Q: What is the target, and where is its site?

A: It is an archaeal HTH iclR-type domain-containing protein, possibly just one domain of it. The site spans a helix end, the loop after it and neighboring strands.

Q: The binder is an antibody Fv, and these are the starting sequences.

Target: MHKAKKADEEKIKAIKKALKSRPDGLWIRELARASGLDKSTVSRYMSSYLASETQQEFLGRNKIIRLK

Starting Fv: VH: EVQLQESGTELVKPGASVKISCKASGYTFTDFSMHWVKQRPEQGLEWIGYIWTSDGDTKYNEKFKVKATLTADQSSSTAYMQLNSLTSEDSAVYFCKRPVSPGSKKDYWGQGTTLTVSS VL: DIELTQSPSSLSASLGGKVTITCKASQDISIFLGWYQHKPGKGPRLLIHYTSGSIPGIPSRFRGSGSGRDYSFSISNLEGGDIATYYCLQGHNGYTFGGGTKLEIK

Structure prediction before any mutation:
Amino acid sequence: MHKAKKADEEKIKAIKKALKSRPDGLWIRELARASGLDKSTVSRYMSSYLASETQQEFLGRNKIIRLK
Amino acid sequence: EVQLQESGTELVKPGASVKISCKASGYTFTDFSMHWVKQRPEQGLEWIGYIWTSDGDTKYNEKFKVKATLTADQSSSTAYMQLNSLTSEDSAVYFCKRPVSPGSKKDYWGQGTTLTVSS
Amino acid sequence: DIELTQSPSSLSASLGGKVTITCKASQDISIFLGWYQHKPGKGPRLLIHYTSGSIPGIPSRFRGSGSGRDYSFSISNLEGGDIATYYCLQGHNGYTFGGGTKLEIK
């Protein structure tokens, strides 16, 4: 069980860097692109590891994400 | 209630520096970036930059990158903007601004600081 | 930097009427655009967030729309209290205000 925390921290750093560059937020697809992660991974992180640190808002059927 | 209280009106000489403060209350200071905006009657509103108050990261409008320096003091919940090498072009009203919160859907603005640079 | 071209620079309209203000961005800003009202002696007031998003406490007669590079803002049933300068603001990459529209009511 030696890989999870380092890999998670690198993914978290990439996602947070993208979010910090856009204080008004990003579409979830833009966040995936900017972080270099696929959309399903970003979605999972938004509902788990980063849920308490982010705001997520639907505009129509698409989701906007920003840092708290 | 969220409040942003700016420092008072300043009258300064050309070439001097000034440091404008913006004290925040009614919310967790480190949860939001703080933005600064310049207002002149003929030029309207201009965005200067923002600072992430949690770690000091900044982004500036290129026009203001040399003119302005943004800092934040977490212990006093206060954001600062220093303006250097003042000229008459720097005479303006300066606002601090906190971005929209998800719950209230409202942003918050300071009352404005009037800076007058005169010889 | 993203430029915003706001039109017109000034408007004159009648009580009860409707006005429309436009903002054109130099590149796609993906709906990250807001509309502000600014009156002398007061700080700017946010009217519309994310192009068309309503703000609690703001009358529904203030409306926004648009996508891509092209955005519109309208005020219907104009009241004397609507005399102000209006600005668009993009937050897609950095931040840029439009040049403003001064509204007068005759």
């Amino acid at each position: 069980m030696h890989k999870a925390k380092k890999a998670d921290e690198e993914k978290i750093k990439a996602i947070k860097k993208a979010l910090k560059s856009r204080p008004d937020g990003l579409w979830i697809r833009e966040l995936a692109r900017a972080s270099g992660l696929d959309k399903s991974t970003v979605s999972r992180y938004m509902s788990s590891y980063l849920a308490s640190e982010t705001q997520q808002e639907f505009l129509g059927r698409n989701k906007i994400i920003r840092l708290k | 209630e969220v409040q942003l209280q700016e420092s008072g009106t300043e009258l300064v000489k050309p070439g001097a520096s000034v440091k404008i403060s913006c004290k925040a209350s009614g919310y967790t200071f480190t949860d939001f970036s703080m933005h600064w905006v310049k207002q002149r009657p003929e030029q309207g509103l201009e965005w200067i930059g923002y600072i992430w108050t949690s770690d000091g990261d900044t982004k500036y409008n290129e026009k203001f990158k040399v003119k302005a320096t943004l800092t934040a003091d977490q212990s006093s919940s206060t954001a600062y903007m220093q303006l250097n090498s003042l000229t008459s072009e720097d005479s303006a009203v300066y606002f601090c601004k906190r971005p929209v919160s998800p719950g209230s859907k409202k942003d918050y603005w300071g009352q404005g600081t009037t800076l007058t640079v005169s010889s | 930097d993203i430029e915003l071209t706001q039109s017109p620079s000034s408007l004159s309209a009648s009580l009860g009427g409707k006005v429309t203000i436009t903002c054109k961005a130099s590149q796609d800003i993906s709906i990250f655009l807001g509309w502000y009202q600014h009156k002398p002696g007061k700080g700017p007031r946010l009217l519309i967030h994310y192009t068309s998003g309503s703000i609690p406490g703001i009358p529904s007669r203030f409306r926004g729309s648009g996508s891509g590079r092209d955005y519109s803002f309208s005020i219907s049933n104009l009241e004397g209290g609507d005399i102000a300068t209006y600005y668009c603001l993009q937050g897609h990459n950095g931040y840029t205000f439009g040049g403003g529209t001064k509204l007068e009511i005759k």

How should I read the results?

A: Every structure and change in binding here is computed, and none is measured. H: and L: mark the heavy and light chains, each numbered sequentially, and target residues have no prefix. Each variant is compared with the current lead, initially the starting Fv.

Q: What does L:F32→L do?

A: Predicted binding is far weaker. In CDR-L1, the phenylalanine packs against D24, G25, L26, W27 and I64, whereas the variant has no reliable pose. Leucine probably cannot cover that surface as a flat ring does.

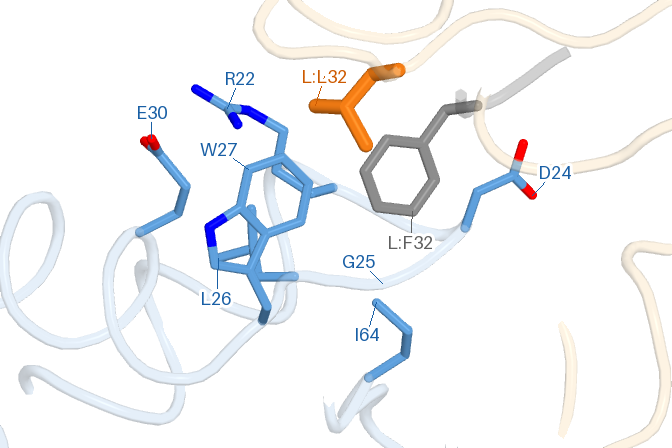
L:F32→L near G25, L26, W27 and I64, with the old side chain gray, the new one orange and target residues blue. Only one of the repeated predictions is pictured each time, with dashes for its possible hydrogen bonds; the description keeps to bonds found in a majority of the models.

Q: And H:D31→E?

A: It is predicted to destabilize the complex, and the pose becomes uncertain. This CDR-H1 aspartate only grazes K68, and glutamate keeps its charge, so the contacts do not explain the loss.

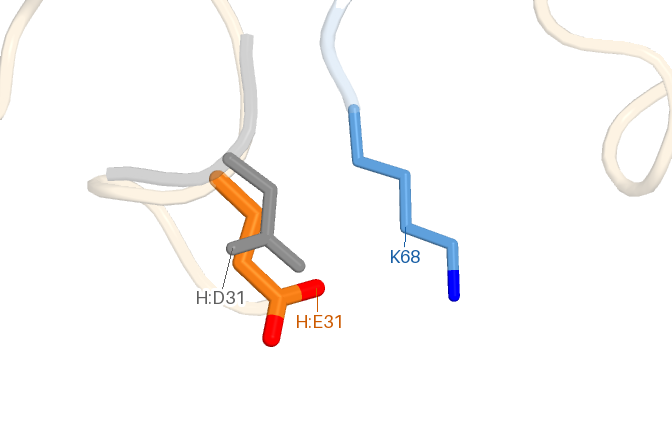
H:D31→E near K68, overlaid on the earlier pose.

Q: What about H:D31→N + L:F32→P + L:Y50→D?

A: Predicted affinity falls sharply, with no dependable pose. Besides altering the residue near K68, this removes two rings: L:F32, and L:Y50 of CDR-L2, which packs against I64 and hydrogen-bonds to R66 and the D24 backbone. Lost aromatic packing is a plausible cause, but the substitutions cannot be separated.

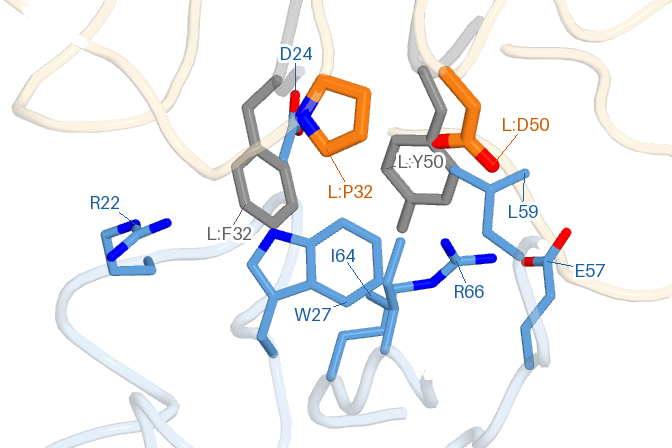
L:F32→P + L:Y50→D near D24, W27, I64 and R66, overlaid on the earlier pose.

Q: How does H:W52→F + H:D55→Q + H:P102→I fare?

A: By the model it is much less likely to bind. In CDR-H2, H:W52 hydrogen-bonds to the K20 backbone and lies against K20, P23 and L67, while H:D55 forms a salt bridge with K20. H:P102, in CDR-H3, rests on Q55. The variant cannot be placed reliably, perhaps because phenylalanine lacks the donor and glutamine the charge.

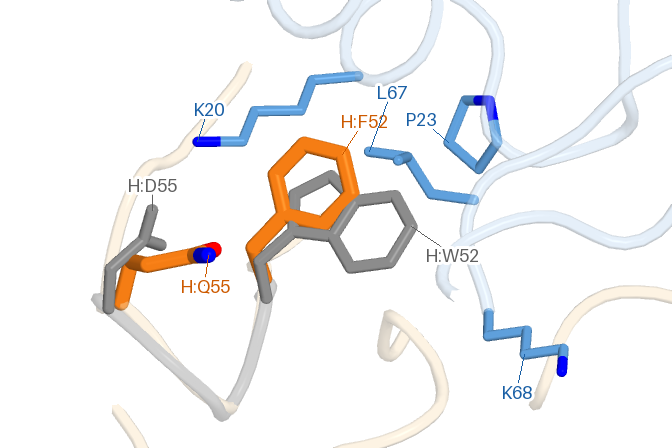
H:W52→F + H:D55→Q near K20, P23 and L67.

Q: What happens with H:D55→R?

A: Predicted binding is much weaker, and no clear pose emerges. A positive side chain replaces the acid paired with K20, likely turning attraction into repulsion.

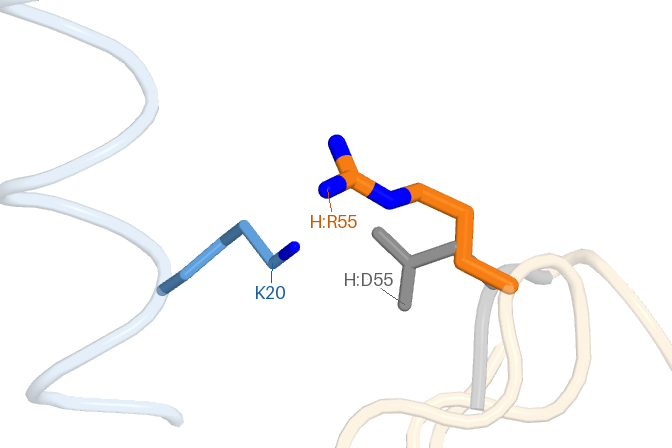
H:D55→R near K20, overlaid on the earlier pose.

Q: And L:S30→G?

A: Predicted affinity falls, leaving the pose in doubt. This CDR-L1 serine hydrogen-bonds to W27 through its backbone, which glycine could also do. Added loop flexibility is a possible explanation.

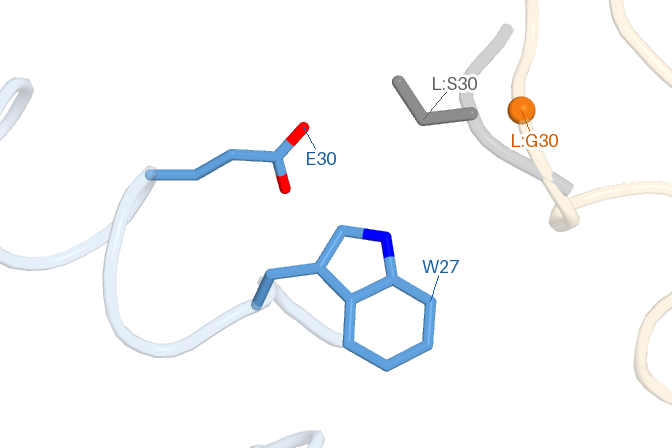
L:S30→G near W27 and E30.

Q: What comes of H:D55→Y + L:F32→Y + L:Y95→M?

A: The variant is less likely to bind, by the model, and its placement is unclear. It gives up an acid facing K20, adds a hydroxyl to the ring against W27, and removes the CDR-L3 tyrosine that packs against P23 and D24 and hydrogen-bonds to D24. Any of these could contribute.

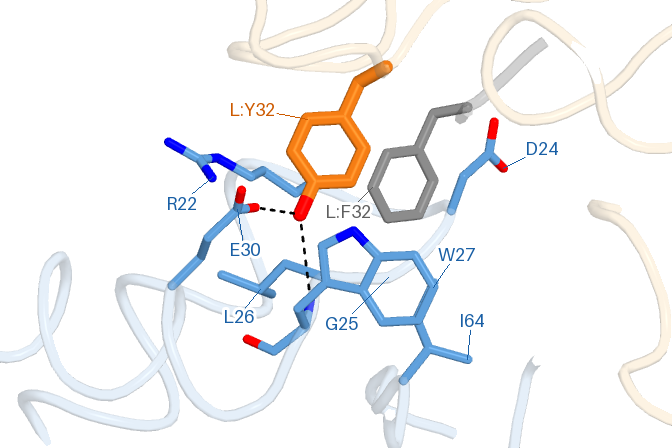
L:F32→Y near D24, G25, L26, W27 and I64.

Q: What does L:H92→W do?

A: Predicted binding is about unchanged, so the starting Fv remains the current lead. In CDR-L3, tryptophan keeps histidine's packing and backbone hydrogen bond with R22, loses the side-chain bond and adds packing against E30. The gain and loss may cancel.

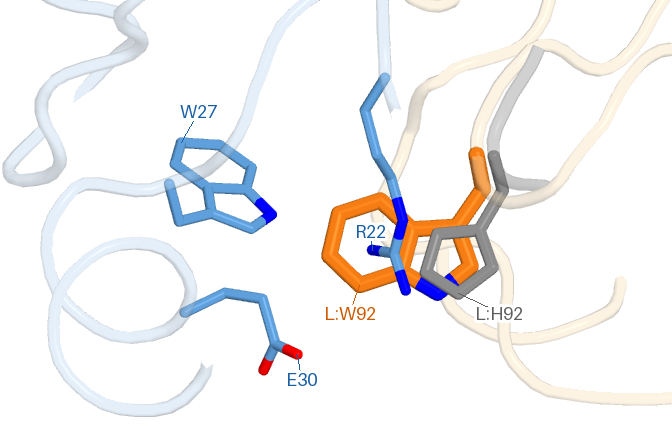
L:H92→W near R22, W27 and E30.

Q: And H:P102→L?

A: It is predicted to stabilize the complex and becomes the current lead. Proline only packs against Q55, while leucine also reaches Q56 and R66 and makes a backbone hydrogen bond to Q55. Unlike proline, it has a backbone NH to donate, which may help CDR-H3 settle against the strand. H:S101 gains a bond to Q55 and L:Y50 packs against E57, though L:Y95 loses one bond to D24.

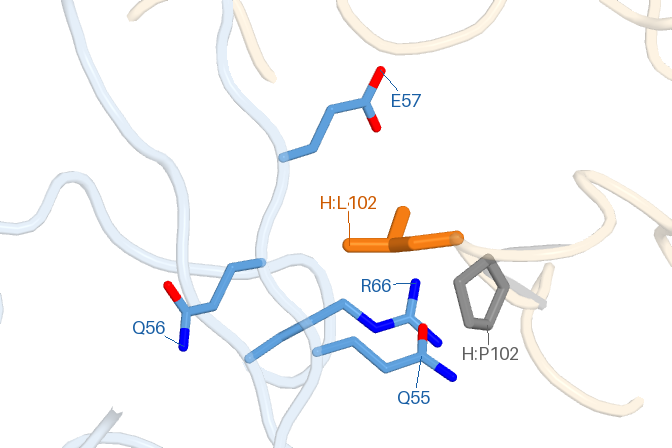
H:P102→L near Q55, Q56, E57 and R66.

Q: How about H:P99→V?

A: Predicted binding is weaker. Where this CDR-H3 proline just brushes R66, valine packs against P23 and R66. Other contacts appear too, but H:S101 and H:L102 both lose their hydrogen bonds to Q55. The proline may hold the loop in the shape those bonds need.

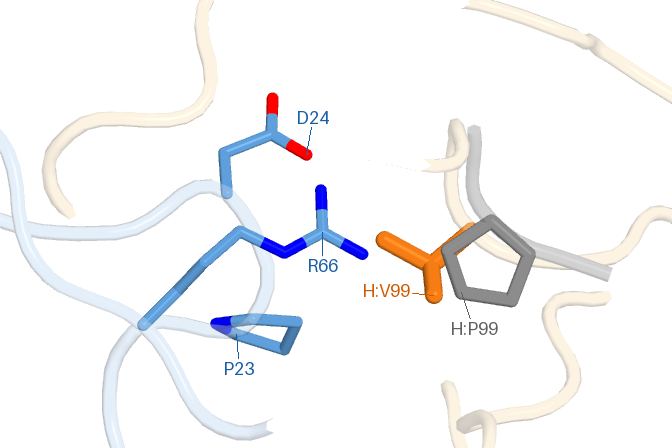
H:P99→V near P23, D24 and R66.

Q: What about H:S33→H + H:S101→I + H:L102→F?

A: Predicted affinity falls a long way. The CDR-H1 histidine packs against P23, which serine hardly reaches, and phenylalanine adds E57 to leucine's packing partners. However, H:I101 and H:F102 both lack the earlier bonds to Q55, and L:Y50 and L:Y95 lose some packing. Bulk seems a poor trade for those bonds, though no single substitution can be blamed.

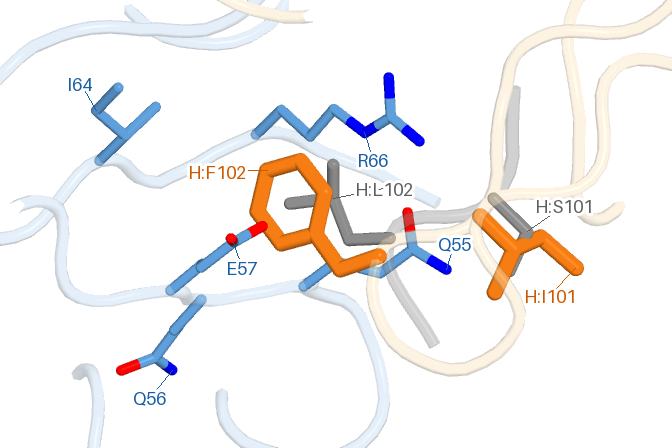
H:S101→I + H:L102→F near Q55, Q56, E57 and R66.

Q: And H:V100→I + L:I31→Y + L:F32→E?

A: They are predicted to destabilize the complex greatly, and no trustworthy pose remains. In the current lead, the H:V100 backbone hydrogen-bonds to R66, and L:I31 packs against W27 and L59. A charge in place of L:F32 probably suits its largely nonpolar patch poorly, but the other substitutions may also matter.

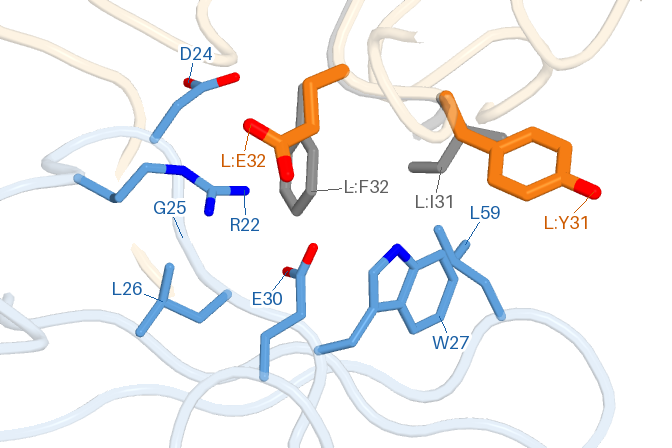
L:I31→Y + L:F32→E near D24, W27 and L59, overlaid on the earlier pose.

Q: What does H:W52→Y do?

A: The model makes it less likely to bind. Tyrosine keeps the bond to the K20 backbone and the packing against K20 and L67, but loses P23. Light-chain contacts with D24 and W27 rearrange, and H:S101 lets go of Q55. Tryptophan's larger ring system appears to span this spot better.

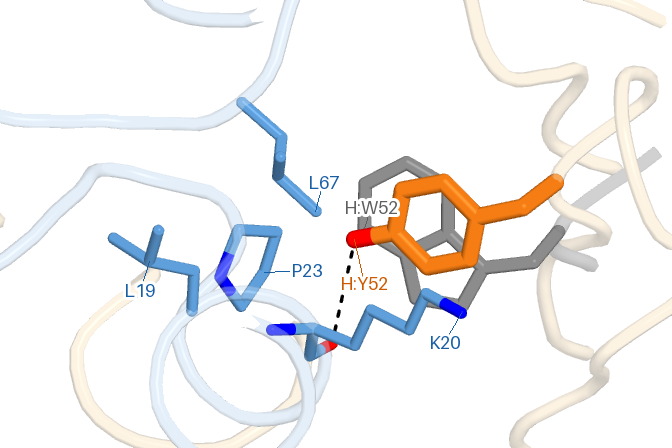
H:W52→Y near K20, P23 and L67.

Q: And L:G91→S?

A: Predicted affinity rises, making this the current lead. The CDR-L3 glycine scarcely meets D24, whereas serine packs against it and hydrogen-bonds to it. Framework residue L:H49 also gains a bond to D24, while L:F32 and L:Y95 stop packing against it. A small hydroxyl donor seems well suited to this carboxylate.

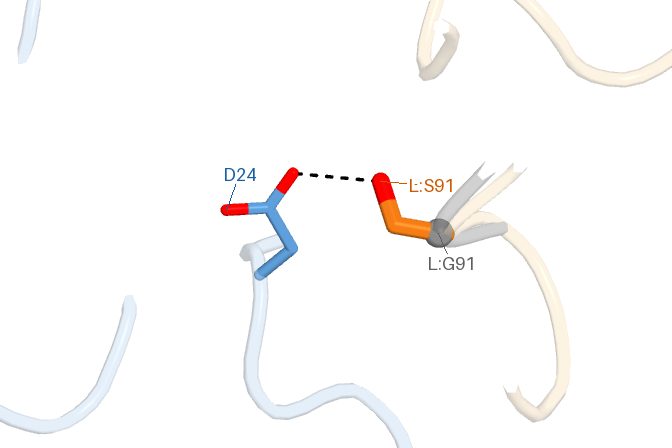
L:G91→S near D24.

Q: What about H:G103→K?

A: Predicted binding stays much the same, and the current lead is kept. Glycine and lysine both only skim Q55, suggesting that this CDR-H3 side chain contributes little.

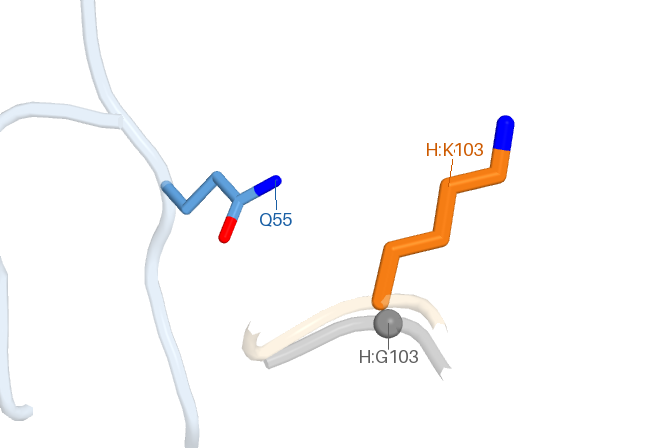
H:G103→K near Q55.

Q: How does H:S101→D + H:G103→K + L:H92→Y fare?

A: Predicted binding is stronger, and all three pass into the current lead. Aspartate retains a hydrogen bond to Q55, and lysine has no lasting target contact. Tyrosine keeps the packing and backbone bond with R22, trading histidine's side-chain bond for one to E30. L:S30 adds a bond to W27, and L:Y50 packs against D24. Lysine alone makes little difference, which points toward the other two substitutions or the combination.

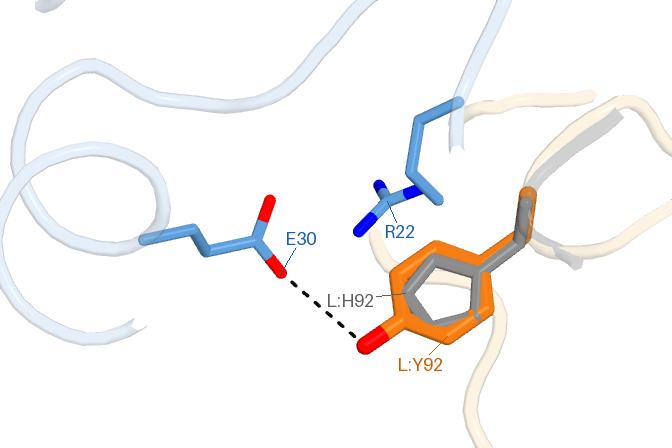
L:H92→Y near R22 and E30.

Q: And H:T58→A?

A: Predicted affinity is essentially level, so the current lead stands. Neither residue at this CDR-H2 position holds a contact with the target. H:D57 loses its packing against K20 and L:Y50 against D24, apparently at little cost.

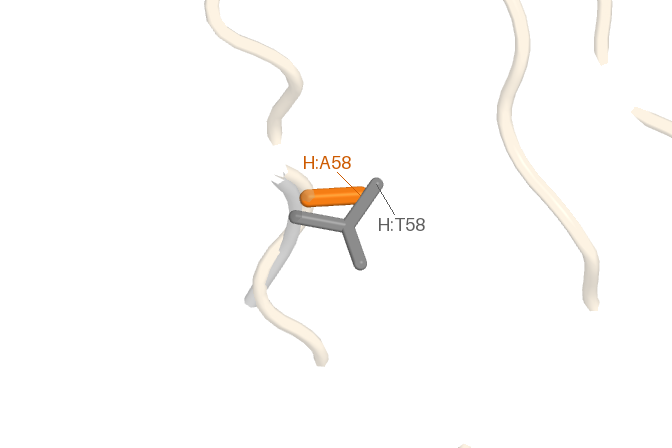
H:T58→A, with no target residue close enough to draw.

Q: Which design comes out best overall?

A: It carries H:S101→D + H:P102→L + H:G103→K + L:G91→S + L:H92→Y. Predicted binding is far stronger than at the start, and the modelled interface is confident.

Final Fv: VH: EVQLQESGTELVKPGASVKISCKASGYTFTDFSMHWVKQRPEQGLEWIGYIWTSDGDTKYNEKFKVKATLTADQSSSTAYMQLNSLTSEDSAVYFCKRPVDLKSKKDYWGQGTTLTVSS VL: DIELTQSPSSLSASLGGKVTITCKASQDISIFLGWYQHKPGKGPRLLIHYTSGSIPGIPSRFRGSGSGRDYSFSISNLEGGDIATYYCLQSYNGYTFGGGTKLEIK

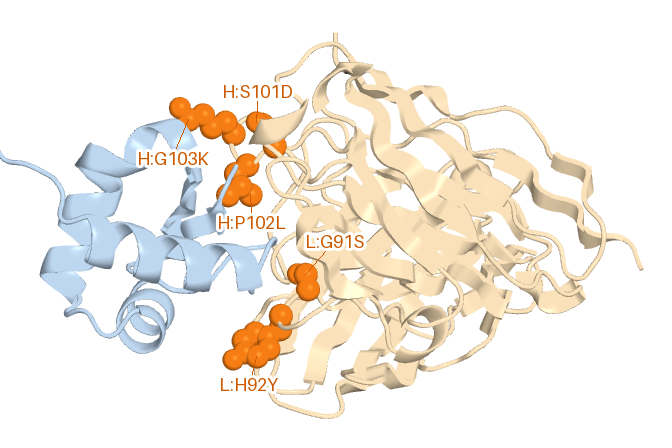
The final complex, with the target pale blue, the binder pale orange and side chains that differ from the start as orange spheres.

Q: What does this target want from a binder?

A: The predictions favor aromatic cover over the loop: phenylalanine at L:32 against G25, L26, W27 and I64, tryptophan at H:52 across K20, P23 and L67, and tyrosines at L:50 and L:95 bonding to the D24 backbone. Around these, they favor acids at H:55 and H:57 for K20, lysine at H:105 for E57, and a small donor at L:91 for D24. L:92 accommodates several rings against R22, with tyrosine also bonding to E30. Along the strand, they favor a hydrogen-bonding side chain at H:101 and leucine at H:102, both engaging Q55, with proline kept at H:99.

They disfavor a positive charge facing K20, smaller replacements for L:F32 or H:W52, glycine at L:30, glutamate at H:31, and extra packing that costs the hydrogen bonds to Q55.